An arginine stood on one flank of the site, near the start of a helix, where both its charged side chain and the backbone around it were open to a partner. The target was a bacterial group II truncated hemoglobin, and beside that arginine ran a largely nonpolar surface built from several helices. The binder was an 81-residue helical minibinder.

Target sequence: MSEATASTPQSLYDLLGGEPEATNQIRDIVEAFYDVMDSDENAKTIRLMHPKDLTSSREKLFMFLTGWTGGPQLYIERYGHPFLRRRHLPFKIGEEERDQWIYCMTKGMLHLKMEEAKIKALLNALYPIADFMRNQ

Starting binder sequence: GLYEQEQTLVDLQIERFEEIVAEYRAKGASREEIRRALLASLEEFIRKLNRSPYGKMVSPENKRRMRRRLERAIRRLLRKL

Predicted complex (target, then binder):
Amino acid sequence: MSEATASTPQSLYDLLGGEPEATNQIRDIVEAFYDVMDSDENAKTIRLMHPKDLTSSREKLFMFLTGWTGGPQLYIERYGHPFLRRRHLPFKIGEEERDQWIYCMTKGMLHLKMEEAKIKALLNALYPIADFMRNQ
Amino acid sequence: GLYEQEQTLVDLQIERFEEIVAEYRAKGASREEIRRALLASLEEFIRKLNRSPYGKMVSPENKRRMRRRLERAIRRLLRKL
């Protein structure tokens, strides 16, 4: 049964402008996120958990967030199921690491001068995921 | 169905269930002890979701769908013991 009578809540991908604008915005967010992590002393702990070369990290997060927001499933198409907790098992991830991750996202999006409503929507949805990565 | 963000949280909680099973099995826990631990973890997931800013945006229907999927995962995991 197809319904046209009530507006369907838009995905985060649609909120970001849909294809291709949302994909471009997600790329910008990921680049800004890792630029903050690579340069900001307040992110030193999580920076040290990443390889010296961030190229693969940048591409993987871009692919994951594109699908996670409701866009094309780039990560799954290339790597299959993300198994996020399993992939992070070797790392000690506590409240400090969670908070630094969120800090990098927040500062990155602010550097991009994104609309406050979009930043809030993304951070609200990202926080539970970042918190779920904690194994401490 | 579920939005991608909702499905991601379900998937993460299922990973947590698998960790609980492995940890308790390593300790020699009984099936009943494992069942209680999984159910407690499910209730904590629901409590955290309901208290969070994000969770307040999840529809009651989708919260029920998330719970049902997690309950199914628990039953599947217990059958494999």

All the structures and binding effects described here were predicted by computer, and none was measured.

At the start, the binder's first helix lay across the site, running from the target's Trp68 past Ile129 and Phe132 to that arginine, Arg85. The second helix approached the target's Phe132, and the third rested near its Pro128. Each trial was built on, and compared with, the best design up to that point, which I call the reference.

Trial 1 combined Y3S, F45W and S52T. The binder's Tyr3, in a loop, had leaned on the target's Pro9 and hydrogen-bonded to its backbone. Phe45, in the second helix, had touched the target's Phe132, while the loop residue Ser52 had no lasting partner. The three mutations rendered the binder more potent in its predicted binding, and all were carried into the new reference. Ser3 let go of the target, Thr52 made no stable contact, and Trp45 stayed on Phe132. Elsewhere, the binder's Arg16 settled against the target's Arg85, and its Lys48 came onto Phe132 as its Gln13 left. No single mutation could be credited, but the contact with Pro9 appeared dispensable.

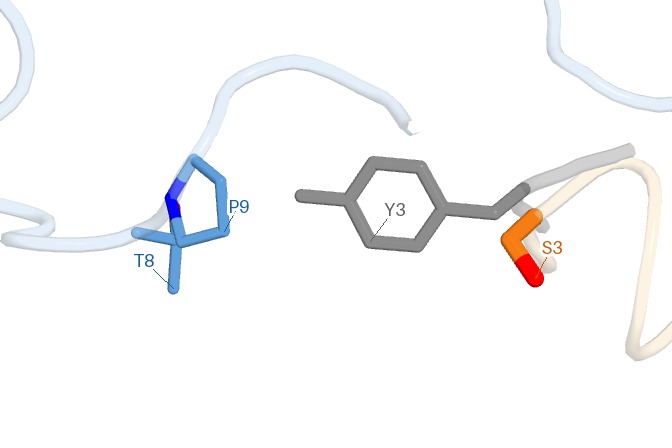
The Y3S mutation beside the target's Thr8 and Pro9, with the old side chain in gray, the new one in orange and target residues in blue. The close-ups each come from a single predicted structure, whose polar contacts are dashed; the text follows the consensus of the predictions, so the two can differ.

Trial 2 made Q5Y in the first helix, where Gln5 had nestled against the target's Leu12 and Trp68 and hydrogen-bonded to the Trp68 backbone. From what the model said, Q5Y likely diminished binding severely. The binder could no longer be placed on the target with confidence. I suspect the ring was too bulky and could not reproduce the amide's hydrogen bond.

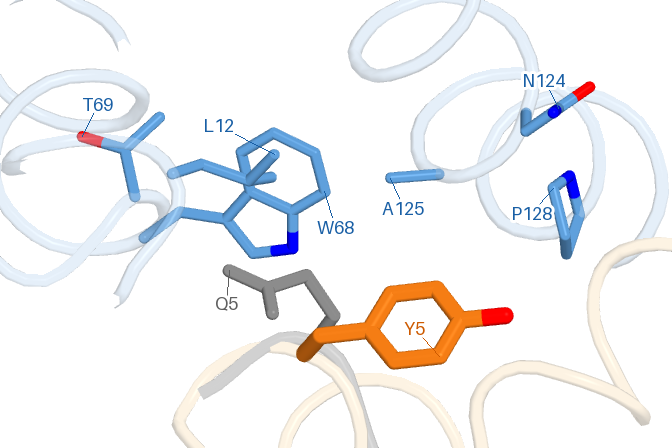
Q5Y among the target's Leu12, Trp68, Thr69 and Ala125.

Trial 3 changed the same glutamine, with its bond to the target's Trp68, by the nearly shape-preserving Q5E. This mutation was expected to lower affinity for the target. Glu5 still lay against the target's Leu12 and Trp68, but the backbone hydrogen bond was gone. An amide can donate to a backbone carbonyl and a carboxylate cannot, which probably accounted for the loss.

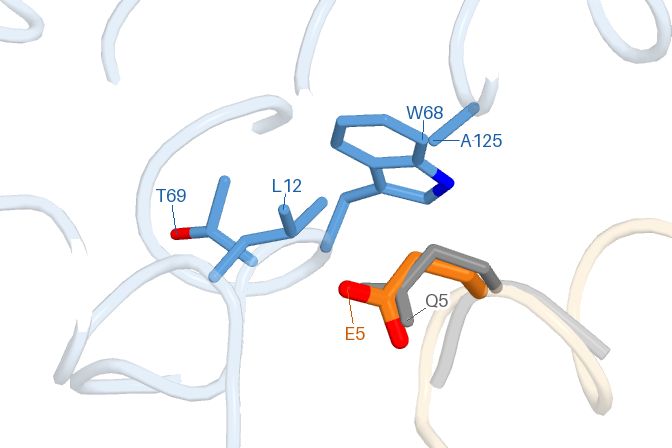
Q5E beside the target's Leu12, Trp68, Thr69 and Ala125.

Trial 4 brought together E15D, R16W and Y54Q. In the first helix, Glu15 had rested on the target's Phe83 and Arg85 and hydrogen-bonded to the backbone of Leu84, Arg85 and Arg86, while the binder's Arg16 lay alongside Arg85. In the third helix, Tyr54 had covered the target's Asn124, Ala125 and Pro128. If I had to sum up the prediction in a word, it would be worse, and by a wide margin. No reliable complex emerged. The shorter aspartate may have failed to reach the backbone, though either of the other mutations could have contributed.

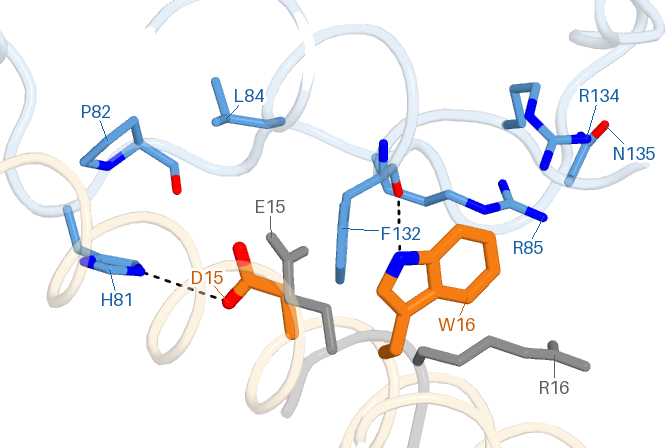
E15D and R16W, with target residues including His81, Leu84, Arg85 and Phe132.

Trial 5 tested L49Y in the second helix with P53N and Y54L in the third. Leu49 had only grazed the target's Phe132, and Pro53 its Asn124, whereas Tyr54 had lain across Asn124, Ala125 and Pro128. Our calculations indicated that the set was roughly neutral toward complex formation, and it was not kept. Asn53 now hydrogen-bonded to the target's Asn124 and Thr52 met its Pro128, but Leu54 lost most of the tyrosine's contacts and Tyr49 hardly reached Phe132. Gains and losses may have cancelled.

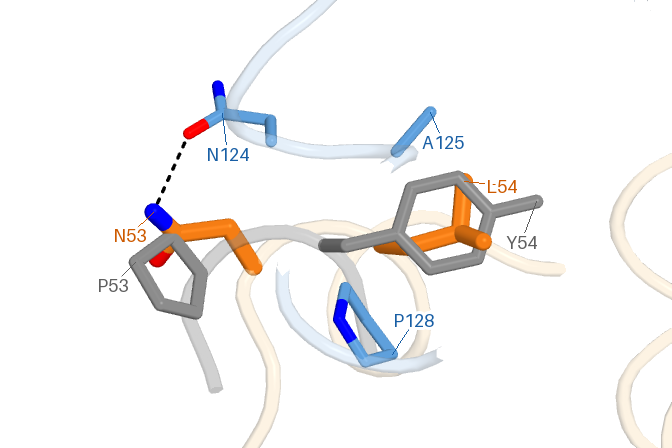
Y54L and P53N opposite the target's Asn124, Ala125 and Pro128.

Trial 6 was E15Y alone, replacing the glutamate that had bonded to the target's backbone from Leu84 to Arg86. With E15Y, the predicted affinity fell steeply, and the model found no convincing way to seat the binder. Backbone NH groups at the start of a helix lack partners within it, so a carboxylate suits them well. Tyrosine presumably could not provide that cap.

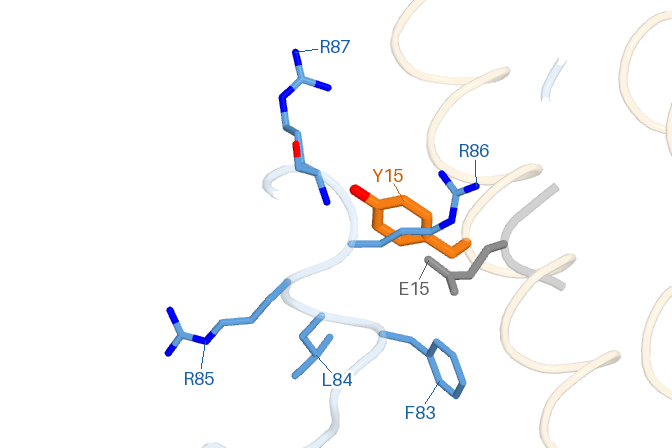
E15Y beside the target's segment from Phe83 to Arg87.

Trial 7 put three aromatics into the first helix: T8F, L9Y and E15F. Thr8 had touched the target's Trp68 and Ile129, Leu9 its Pro128, Ile129 and Phe132, and Glu15 the backbone around Arg85. These mutations rendered the binder far less potent in the model, with no trustworthy bound arrangement. Losing the carboxylate might have been enough, although crowding at positions 8 and 9 was also plausible.

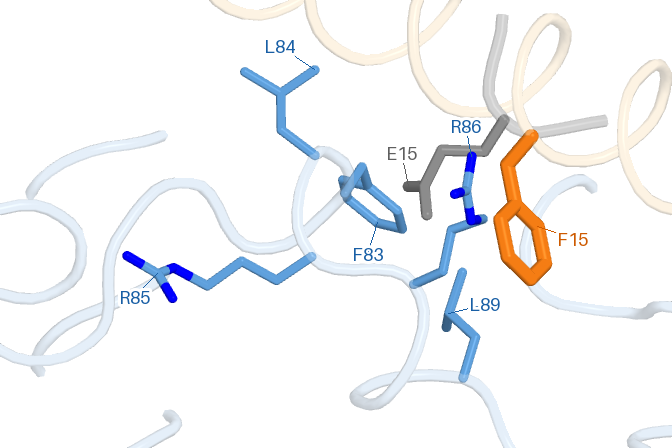
E15F with the target's Phe83, Leu84, Arg85, Arg86 and Leu89.

Trial 8 made E19M, further along the first helix, where Glu19 had formed a salt bridge with the target's Arg85. Going by the model, E19M likely weakened binding a great deal. Met19 lay against the target's Arg85 and Leu89, and the binder's Leu12 traded Ile129 for Met133 on the target while its backbone took a hydrogen bond from Arg85. The new contacts were apparently a poor exchange for the charge pair.

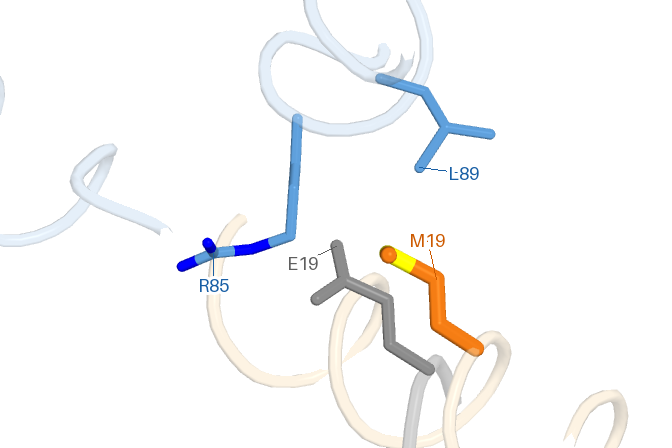
E19M next to the target's Arg85 and Leu89.

Trial 9 reversed a charge with R16D. The binder's Arg16 had sat against the target's Arg85, positive beside positive. R16D was expected to lower affinity sharply. Asp16 did form a salt bridge with Arg85, but the one from the binder's Glu19 disappeared. The binder's Leu12 again exchanged the target's Ile129 for Met133, and Tyr54 came away from the target's Asn124. My reading is that Asp16 competed with Glu19 for the arginine and disturbed the seating of the helix.

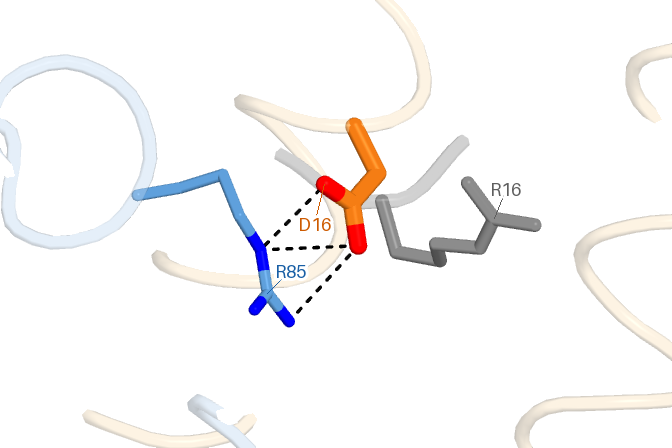
R16D next to the target's Arg85.

Trial 10 combined E4V, Q5A and E18Y in the first helix. Glu4 had rested on the target's Trp68, Gln5 had bonded to that residue's backbone, and Glu18 had paired with the target's Arg86. In a word, the computed result was worse, and greatly so. The binding position was left undetermined. Removing the Gln5 amide seemed the likeliest cause, given the earlier mutations there, but this trial did not isolate it.

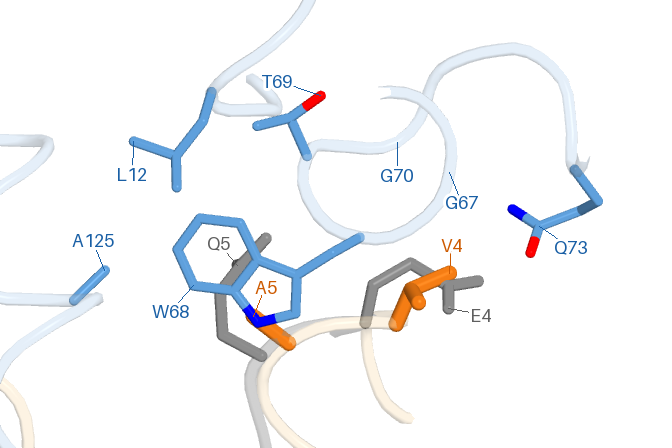
E4V and Q5A, with target residues including Leu12, Trp68 and Gln73.

Trial 11 tried E15V, putting a small branched side chain where glutamate had met the target's Phe83 and the backbone beyond it. Our calculations indicated that E15V strongly disfavored complex formation, and they yielded no dependable structure of the pair. Since a small replacement fared as badly as a large one, the missing hydrogen bonds looked a better explanation than bulk.

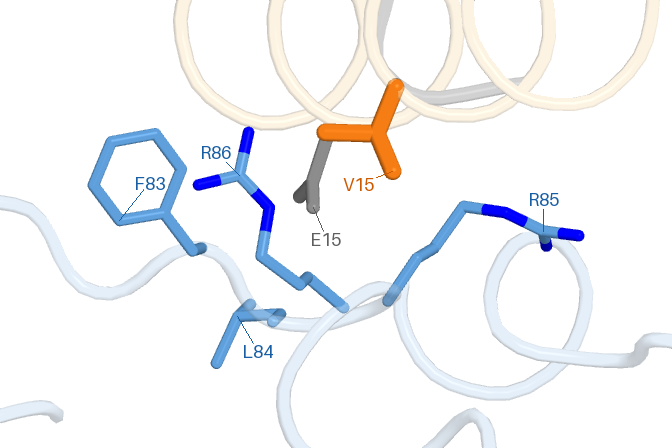
E15V laid onto the earlier design's pose, beside the target's Phe83, Leu84, Arg85 and Arg86.

Trial 12 was E4D, shortening the acid that lay on the target's Trp68. With E4D, the predicted affinity stayed about where it was, and the reference kept Glu4. Asp4 still touched Trp68 and also hydrogen-bonded to the target's Gln73, as glutamate had in the starting design. Either length of acid seemed to serve.

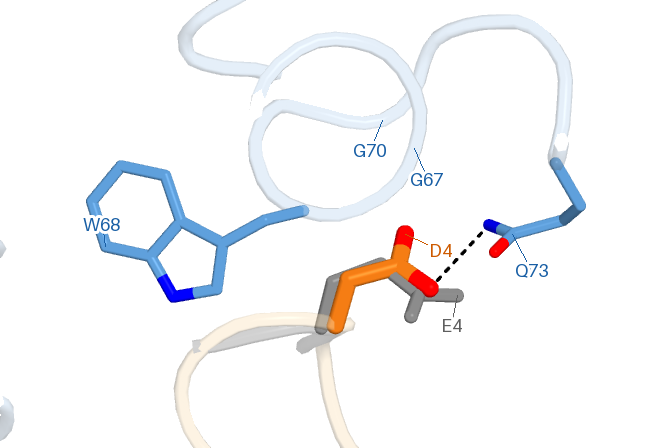
E4D near the target's Gly67, Trp68, Gly70 and Gln73.

Trial 13 made Q5L, setting a nonpolar side chain where glutamine had met the target's Leu12 and Trp68. Q5L rendered the binder much less potent by prediction, and its placement became uncertain. Leucine is close to glutamine in size, so this again suggested that the position needed a hydrogen-bond donor as well as a fit.

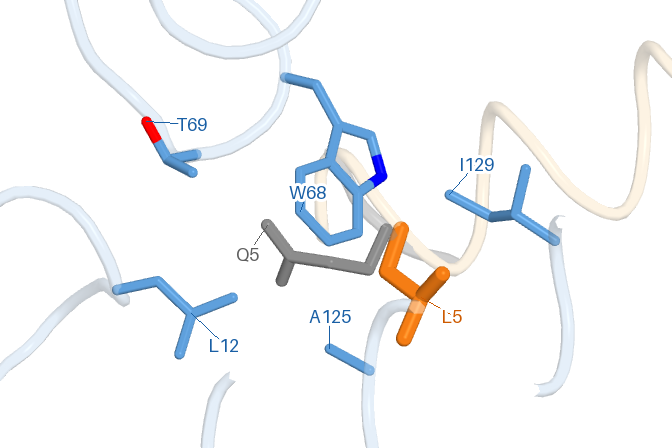
Q5L among the target's Leu12, Trp68, Thr69, Ala125 and Ile129.

Trial 14 took L49Y by itself, at the second-helix leucine that just brushed the target's Phe132. From what the model said, L49Y likely diminished binding. Tyr49 actually made fuller contact with Phe132, so the contacts did not explain the result. It did hint that the accompanying mutations in trial 5 had offset a cost.

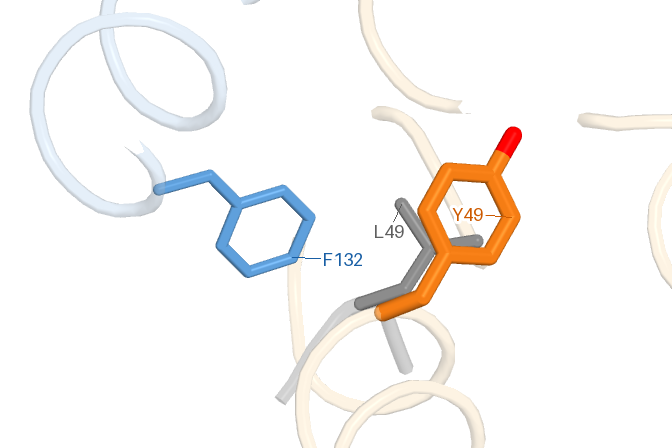
L49Y beside the target's Phe132.

Trial 15 grouped E4F, L9W and L12R. Glu4 had touched the target's Trp68, and Leu9 its Pro128, Ile129 and Phe132, while the binder's Leu12 had sat among the target's Leu84, Arg85 and Ile129. Together the mutations were expected to lower affinity drastically, and no credible complex was obtained. An arginine in nonpolar surroundings beside another positive charge was an obvious suspect, though the two larger rings could have shared the blame.

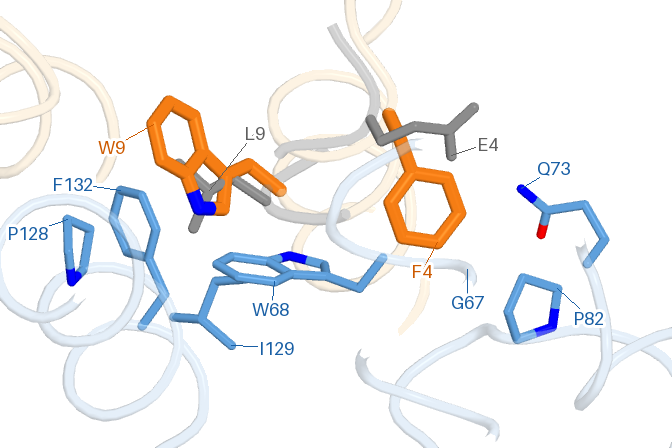
E4F and L9W, with target residues including Trp68, Pro128, Ile129 and Phe132.

Trial 16 tested E18Y alone, replacing the first-helix glutamate that formed a salt bridge with the target's Arg86. If I had to give the prediction one word, it would be better, and E18Y joined the reference. Tyr18 had no persistent contact with the target, leaving the gain unexplained. The Arg86 bridge was evidently expendable, and E18Y was unlikely to have caused the loss in trial 10 by itself.

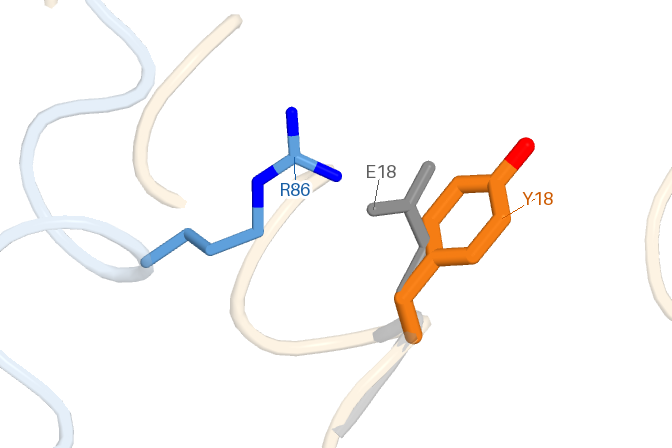
E18Y near the target's Arg86.

Trial 17 made W45F, restoring the starting residue where the binder's tryptophan lay on the target's Phe132. Our calculations indicated that W45F was about neutral toward complex formation, so Trp45 stayed. Phe45 made the same contact. Either ring appeared adequate, which suggested that F45W had not been the main source of the gain in trial 1.

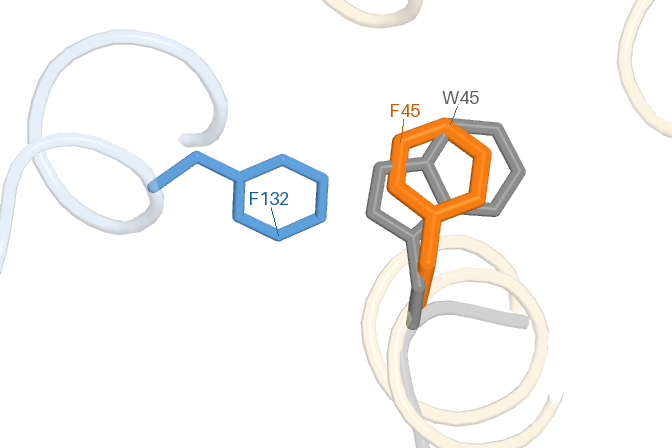
W45F beside the target's Phe132.

Trial 18 was L49W, enlarging the leucine at the edge of the target's Phe132. With L49W, the modelled affinity fell a long way. Trp49 found no steady hold on the target. In the first helix, Leu9 lost the target's Ile129 and Phe132, the binder's Leu12 left the target's Arg85 and met Met133, and Gln13 came onto Phe132. The large ring probably shifted the binder's helices and unsettled the main contact surface.

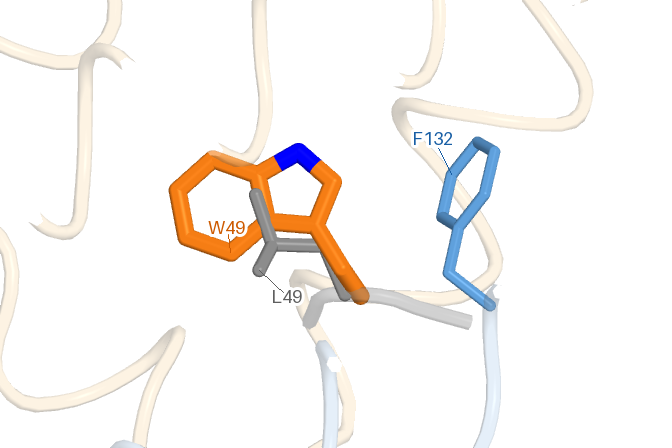
L49W near the target's Phe132.

Trial 19 made I46F in the second helix, where Ile46 had no regular contact with the target. I46F rendered the binder more potent in its predicted binding and was kept. Phe46 did not engage the target either, but the binder's Leu49 now rested properly on the target's Phe132. The effect may have been indirect, through packing within the binder.

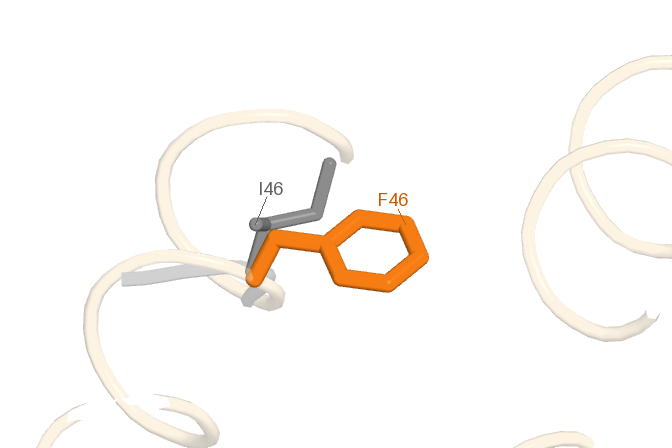
The I46F mutation, with no target residue near enough to be drawn.

That variant was the best overall. It carried Y3S, E18Y, F45W, I46F and S52T, ranked far above the start in predicted binding, and had a confidently modelled interface.

Final binder sequence: GLSEQEQTLVDLQIERFYEIVAEYRAKGASREEIRRALLASLEEWFRKLNRTPYGKMVSPENKRRMRRRLERAIRRLLRKL

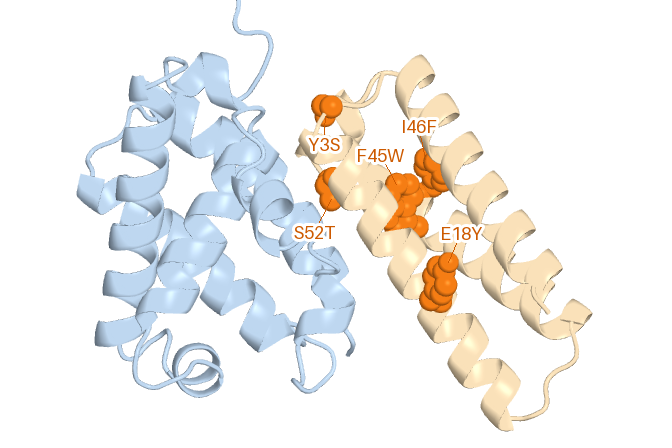
The whole final complex, with the target in pale blue, the binder in pale orange and the side chains that differ from the start as orange spheres.

Against this target, the predictions favored a helix with a nonpolar middle and specific polar anchors toward either end. They favored glutamine at binder position 5 for the backbone of the target's Trp68, glutamate at 15 for the backbone from Leu84 to Arg86, and glutamate at 19 for the Arg85 side chain. Between the anchors, the binder's Thr8, Leu9 and Leu12 covered the surface around the target's Ile129 and Phe132. Larger residues there fared badly, though they were tried only in combinations. The binder's Asp11 bonded to the target's His81 and its Tyr54 covered the patch around Pro128, but neither was tested alone.

Either acid served at binder position 4, and either phenylalanine or tryptophan at 45. Tyrosine at 18 and phenylalanine at 46 were favored without any steady contact of their own. The predictions argued against replacing Gln5, Glu15 or Glu19, against an aspartate at 16 that could compete for the target's Arg85, and against a large aromatic at 49, where leucine did best.